Engineer: The target is an N-acetyltransferase from Methylobacteriaceae: MELSDLVRLTERHELSAFDAGTADLDGQSAWLREHGLANDRRGLTRVFVATYAGTMRAAAFFGLAPGIVARDSLPRRLRPHGTPLVIPGILIARLAVDRTLQGQGIGRDLTLAAIGRALRAQEHVGGALVIVDAAGEKAQRLYAHHRFTPVTNITSGTTRMVLPMSMADELMRLP

The starting minibinder is: MTEEEIKKGADEIEALIKKLLKEPGNDDKTAQYFKESLDLVKLIRKFLKKKDFSKAEEILLFLIPEKKKILQ

Backbone model:
């Protein structure tokens, strides 16, 4: 089954059947169904959706939101001299693929698309980092594949990981 | 900025962030963002206690424009 291009979430999207399955440790499916549109319209999160081809039925999504990282939480190689004490970034706040599509590399493609959208958003709101909060080892491996690096001072249950925007730009330029 | 100006600014931004955090309709990621911003206010106060006014000011000057953008 083919997927549509990613577009901003609208009222026309059919969300009721979206289910990321048992790997959905952060409740991403329920959030999309119950809160996604309201938060896209009024909140800090901007939501992007891919649908099953020829339908409005949601198949995959991610959200972008503002984020901040303390300098002292970064590995030393990511905080050269002159790094400010507080670094703004773009958080990929949520990212999920419907359970029927898992195991096909779609999660990696979606992550790359989210990085690309974060890079474009940085041009308007500023930010030096793409940020994720990985809930579990599977999510950590997904983000590590895209060269995200964990930071210290992690909240319980998730691992914050970061990708410099310069490296994000390099990733988008790879064939 | 003077010590007194930094203290006043920190009090003002803290009150604003707490008001934003209490607004209905915040999702968990929005609440997390505001809670992280409050942690930065705590860090301002830590640097004030240490008499490190340069670092306290740096954090405050980051927070003020960031929260103004949200209000607009």
């Amino acid at each position: 089954m083919e997927l549509s291009d990613l577009v901003r979430l609208t009222e026309r999207h059919e969300l009721s059947a979206f289910d990321a399955g048992t790997a959905d440790l952060d409740g991403q499916s329920a959030w999309l169904r119950e809160h996604g549109l309201a938060n896209d319209r009024r909140g800090l999160t901007r939501v992007f959706v891919a649908t099953y081809a020829g339908t409005m039925r949601a198949a995959a999504f991610f959200g972008l939101a503002p984020g901040i990282v303390a300098r002292d939480s970064l590995p030393r190689r990511l905080r050269p001299h002159g790094t400010p004490l507080v670094i703004p970034g773009i958080l990929i706040a949520r990212l999920a693929v419907d359970r029927t599509l898992q195991g096909q590399g779609i999660g990696r493609d979606l992550t790359l698309a989210a990085i690309g959208r974060a890079l474009r958003a940085q041009e308007h709101v500023g930010g030096a980092l793409v940020i994720v909060d990985a809930a579990g080892e599977k999510a950590q491996r997904l983000y590590a594949h895209h060269r995200f690096t964990p930071v210290t001072n992690i909240t319980s249950g998730t691992t914050r990981m970061v990708l410099p925007m310069s490296m994000a730009d390099e990733l988008m330029r790879l064939p | 900025m003077t010590e007194e100006e930094i203290k006043k600014g920190a009090d003002e931004i803290e009150a604003l962030i707490k008001k934003l955090l209490k607004e209905p309709g915040n999702d968990d990621k929005t609440a997390q963002y505001f809670k992280e911003s409050l942690d930065l206010v705590k860090l301002i106060r830590k640097f004030l206690k240490k008499k490190d006014f340069s670092k306290a000011e740096e954090i405050l000057l980051f927070l003020i424009p960031e929260k103004k953008k949200i209000l607009q």

Analyst: All structures and binding effects here are computed predictions, not experimental findings.

Engineer: Does the binder keep, gain or lose binding with K to Q at position 29, E to W at 36 and F to Y at 62?

Analyst: It is predicted to lose heavily. Originally, binder K29 rests against target A93, E36 forms a salt bridge with target R160, and F62 covers target I68, V86 and P88. The variant cannot be placed reliably, and no single mutation can be blamed. The start remains the working design.

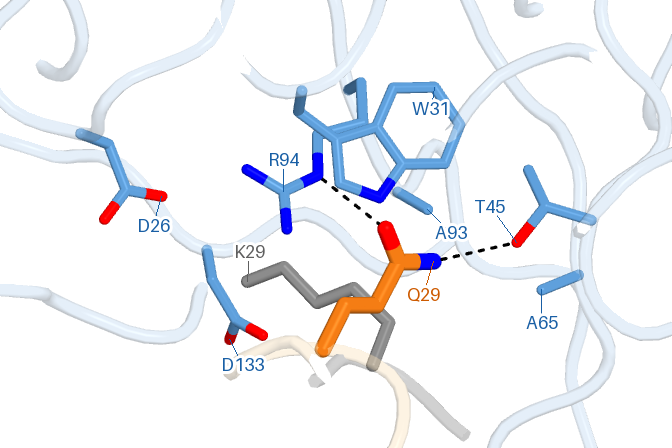
K to Q at binder position 29, old side chain gray and new orange, with target residues including A93, R94 and D133 in blue. The close-ups each come from a single predicted structure, whose polar contacts are dashed; the text goes by what most predictions agree on, which may be fewer bonds.

Engineer: Imagine only D to N at position 27. How does affinity compare?

Analyst: Predicted affinity is far lower, so D27 stays. This binder loop residue hydrogen-bonds to target W31, touches N39 and pairs with R94. Asparagine leaves the binding arrangement uncertain despite its similar shape, suggesting that the negative charge matters.

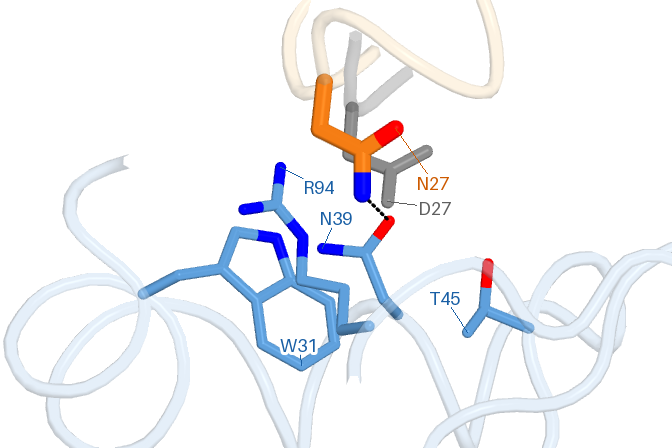
D to N at binder position 27, with target W31, N39, T45 and R94.

Engineer: Does combining K to P at position 29, F to L at 62 and E to L at 66 hurt binding?

Analyst: Yes, severely in the prediction, and all are dropped. Binder K29 and F62 have the contacts already described and E66 grazes target P66, but the variant has no dependable placement. Proline may disturb helix 2, and leucine may underfill phenylalanine's place.

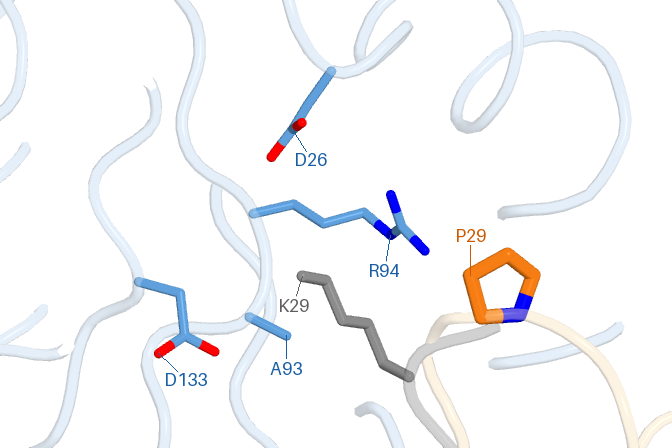
K to P at binder position 29, with target D26, A93, R94 and D133.

Engineer: Is binding kept, gained or lost with P to N at position 24 and E to I at 66?

Analyst: A gain is predicted, and both enter the working design. Binder N24, in helix 1, brushes target R42 where proline has no lasting contact, while I66, in helix 3, gives up the light touch on target P66. These marginal contacts do not explain the gain.

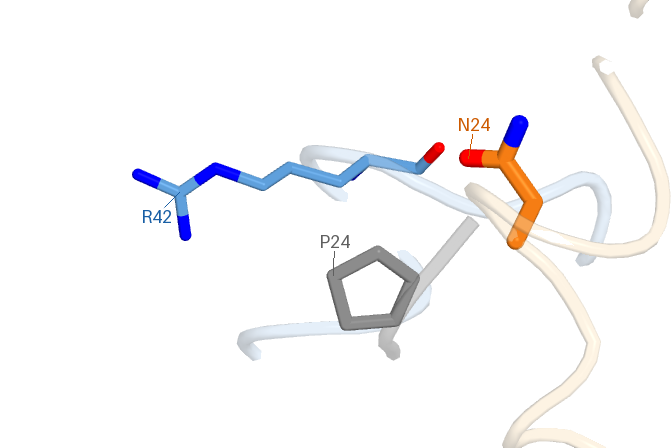
P to N at binder position 24, with target R42.

Engineer: Suppose we add D to Q at position 27 and E to D at 36. Where does affinity go?

Analyst: Far lower, as modelled, so neither is kept. Binder Q27 loses aspartate's contacts with target W31, N39, T45 and R94, although D36 retains the bridge to target R160. The binder shifts, separating its D28, Q32 and Y33 from target R94, D133 and L44, respectively. That fits an anchoring role for D27 without isolating it.

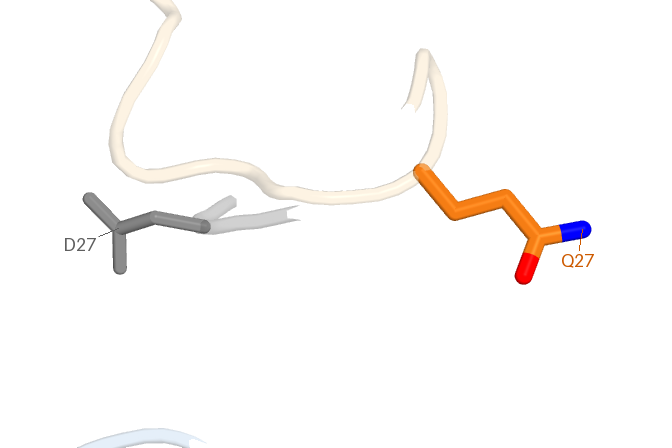
D to Q at binder position 27, with no target residue close enough to draw.

Engineer: Do I to M at position 59 and F to Y at 62 hurt binding?

Analyst: Yes, a large loss is expected, and both are discarded. In helix 3, binder I59 lies against target L85, and F62 against target I68, V86 and P88. The variant's position is unresolved. Tyrosine's hydroxyl may suit this greasy patch poorly, though flexible methionine could also contribute.

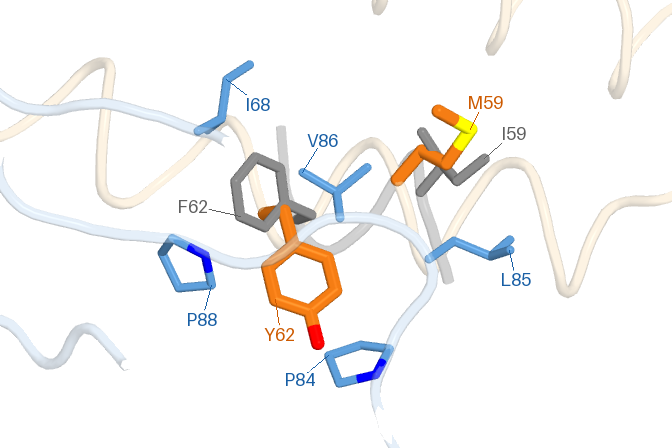
I to M at binder position 59 and F to Y at 62, with target I68, L85, V86 and P88.

Engineer: Should T to S at position 30 keep, gain or lose binding?

Analyst: It is predicted to lose a great deal, so T30 stays. This helix 2 threonine nestles against target L44 and hydrogen-bonds to its backbone. Serine bonds to target N39 instead, and the binder moves, taking its Y33 and I70 off L44. Threonine's methyl group may help seat the helix.

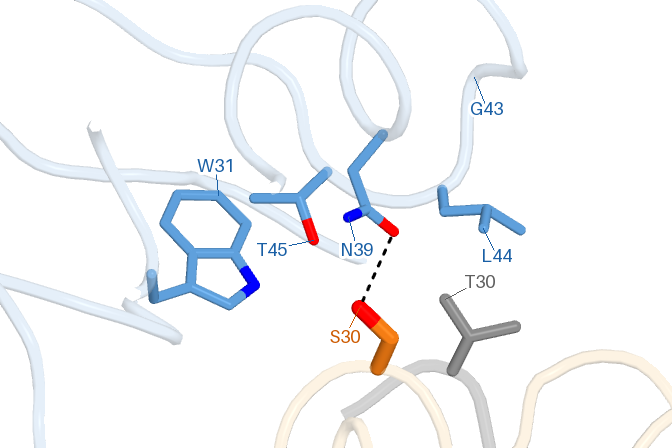
T to S at binder position 30, with target residues including N39, L44 and T45.

Engineer: Picture F to N at position 34 with L to W at 40. How does affinity compare?

Analyst: Computed affinity is much lower, and neither carries forward. Binder F34 leans on target L44, which N34 only skims. Binder L40 meets target I68 and V86, whereas W40 spreads over target P66, G67, I68, P88 and G89 and bonds to G67's backbone. The binder sits differently, so these contacts may come at the expense of the original fit.

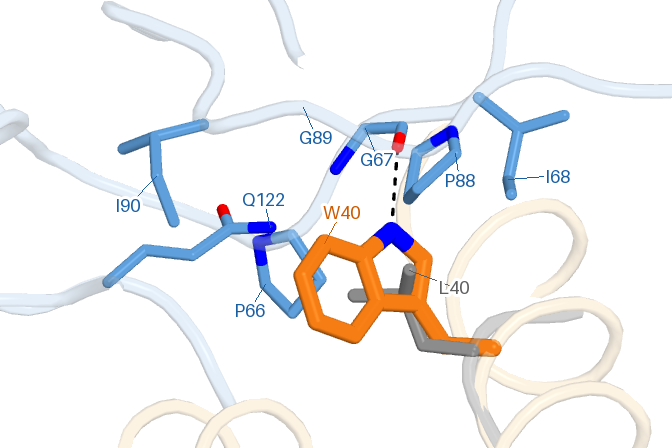
L to W at binder position 40, with target residues including P66, G67, I68 and P88.

Engineer: Is binding harmed by F to R at position 47 and L to V at 71?

Analyst: Yes, greatly, by prediction, so both are rejected. Binder F47 has no stable partner, but L71 fits against target L64 and A65 and makes a backbone hydrogen bond to target R46. No trustworthy arrangement emerges for the variant. Valine may be too short, or arginine may unsettle the binder's fold.

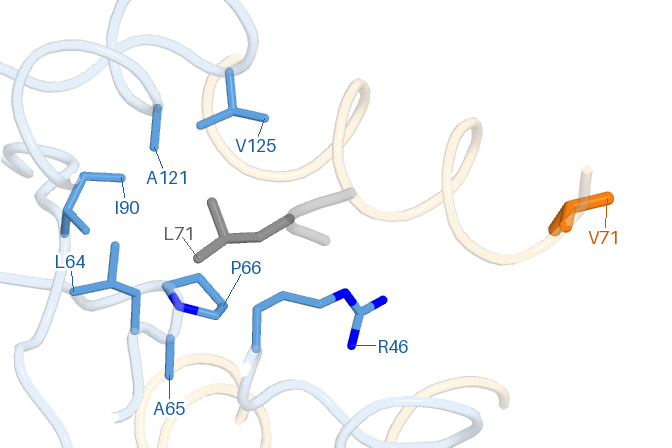
L to V at binder position 71, with target residues including R46, L64 and A65.

Engineer: Does N to E at position 26 keep, gain or lose binding?

Analyst: It is expected to lose binding, so N26 stays. Neither residue holds on to the target, so contacts offer no explanation. Another negative charge beside binder D27 and D28 might disturb the loop.

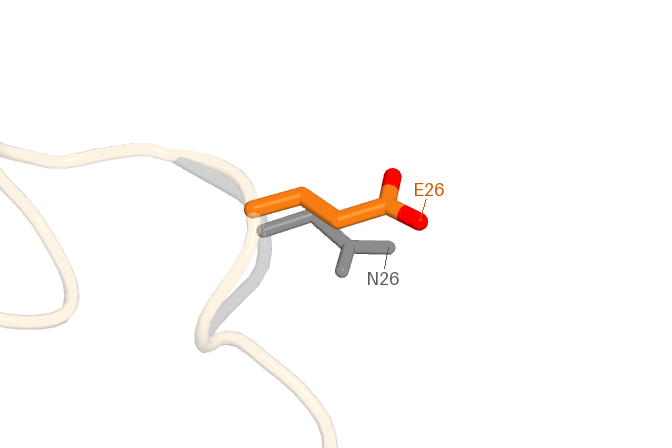
N to E at binder position 26, with no target residue close enough to draw.

Engineer: Consider F to M at position 62 with L to F at 71. What happens to affinity?

Analyst: It is predicted to fall sharply, and the working design stands. Both mutations alter hydrophobic contacts, binder F62 with target I68, V86 and P88, and binder L71 with target L64 and A65. The variant cannot be positioned with confidence. Shape may matter as well as greasiness at one or both sites.

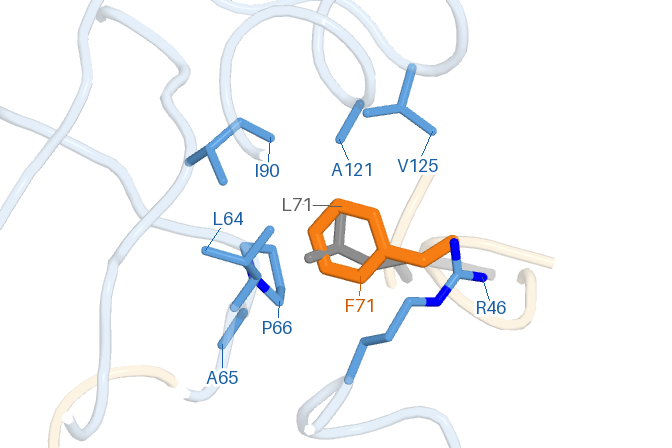
L to F at binder position 71, with target residues including L64, A65 and V125.

Engineer: Does S to L at position 37 hurt binding?

Analyst: No, it is predicted to help, and L37 joins the working design. Like serine, it only grazes target I68. Binder E36 gains contact with that residue while Y33 loses it, and binder I70 leaves target L44. Those exchanges give no clear explanation, but leucine may stabilize helix 2 and better suit the nonpolar surroundings.

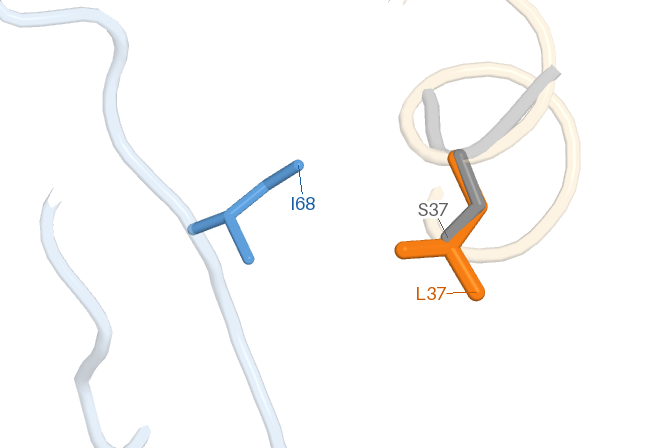
S to L at binder position 37, with target I68.

Engineer: On this background, does T to S at position 30 keep, gain or lose binding?

Analyst: A loss is predicted, milder than before, and T30 remains. Both side chains sit against target L44 this time, so the contacts do not explain it. Serine may simply fill the space less well.

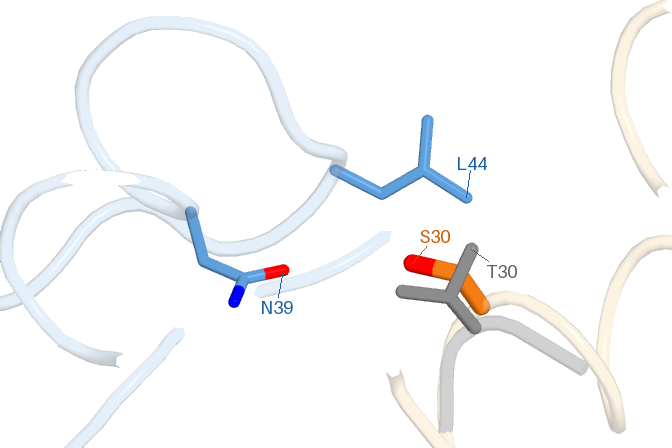
T to S at binder position 30, with target N39 and L44.

Engineer: Imagine pairing N to E at position 26 with T to S at 30. How does affinity compare?

Analyst: Modelled affinity is lower, so neither is adopted. Binder position 26 still lacks a partner, and S30 keeps contact with target L44. Binder N24 and K29 gain polar links to target R42 and D26, respectively, but K29 leaves target A93, and binder D27 loses its bonds to target W31 and R94. The new links apparently do not compensate.

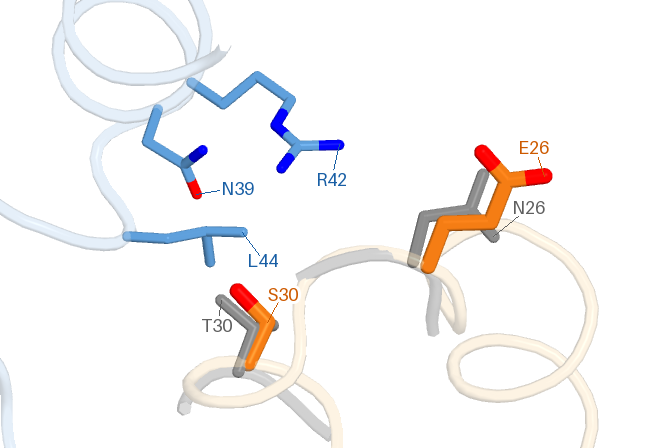
N to E at binder position 26 and T to S at 30, with target N39, R42 and L44.

Engineer: Does binding suffer with N to E at position 26, F to Y at 47 and K to Y at 67?

Analyst: Yes, in the prediction, and the variant is set aside. Binder positions 26 and 67 have no sustained contact before or after, and either ring at 47 just brushes target L85. Binder K55 now approaches target R71, a possible repulsion. E26, unfavorable alone, may also contribute.

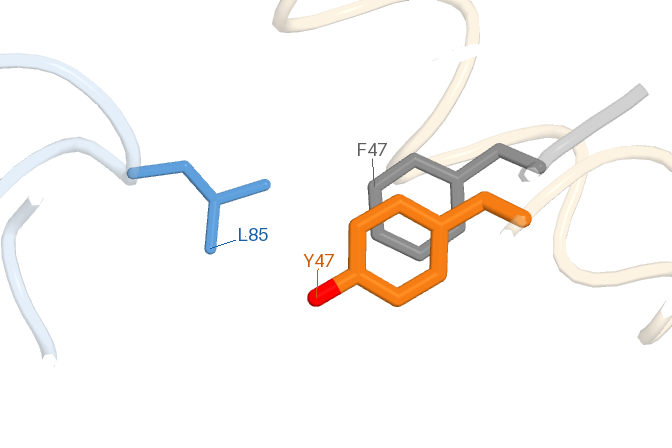
F to Y at binder position 47, with target L85.

Engineer: Is binding kept, gained or lost with F to Y at position 47, P to K at 65 and I to E at 66?

Analyst: A gain is expected, and all three are kept. Binder Y47 loses the faint touch on target L85, and position 65 stays without a partner. Unlike isoleucine, the restored E66 skims target G67, I68 and P88, while binder L37 settles against I68. Removing proline may regularize helix 3, but no mutation can be credited separately.

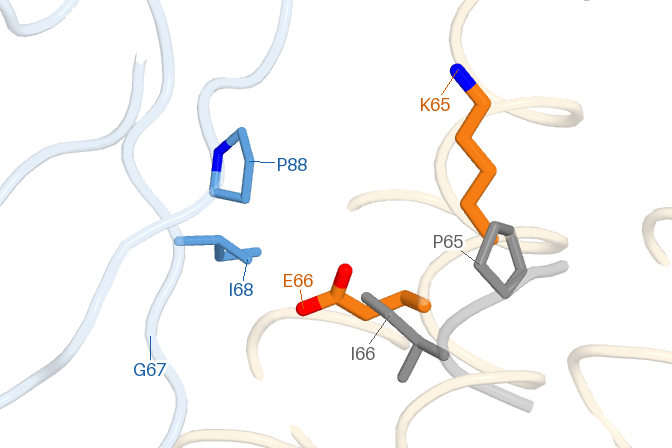
P to K at binder position 65 and I to E at 66, with target G67, I68 and P88.

Engineer: Which design is best overall?

Analyst: The working design, with P to N at position 24, S to L at 37, F to Y at 47 and P to K at 65. It is predicted to bind far better than the start, with a confidently modelled interface: MTEEEIKKGADEIEALIKKLLKENGNDDKTAQYFKELLDLVKLIRKYLKKKDFSKAEEILLFLIKEKKKILQ

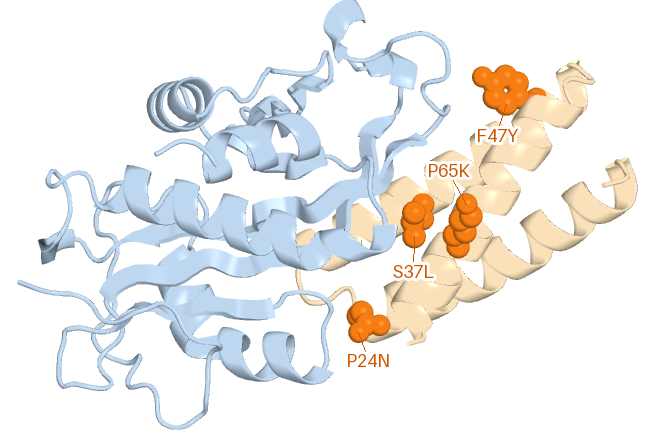
The whole final complex, target pale blue and binder pale orange, with side chains that differ from the start as orange spheres.

Engineer: What does this target want from a binder?

Analyst: The predictions favor polar anchors beside a fitted hydrophobic face. Binder aspartates 27 and 28 pair with target R94, and D27 also bonds to target W31. Binder Q32 bonds to target D133, E36 to target R160, and E58 to the backbone of target L85.

For packing, they favor binder T30 and aromatic Y33 and F34 around target L44, and leucines 37 and 40 against target I68. Binder K55 and I59 cover target L85, while F62 spans target I68, V86 and P88.

Single mutations argue for leucine at binder position 37, and against neutralizing D27, trimming T30 to serine or putting glutamate at 26. Combined mutations suggest, less firmly, avoiding replacements for F62 or L71, tryptophan at 40 and proline within the contacting helices.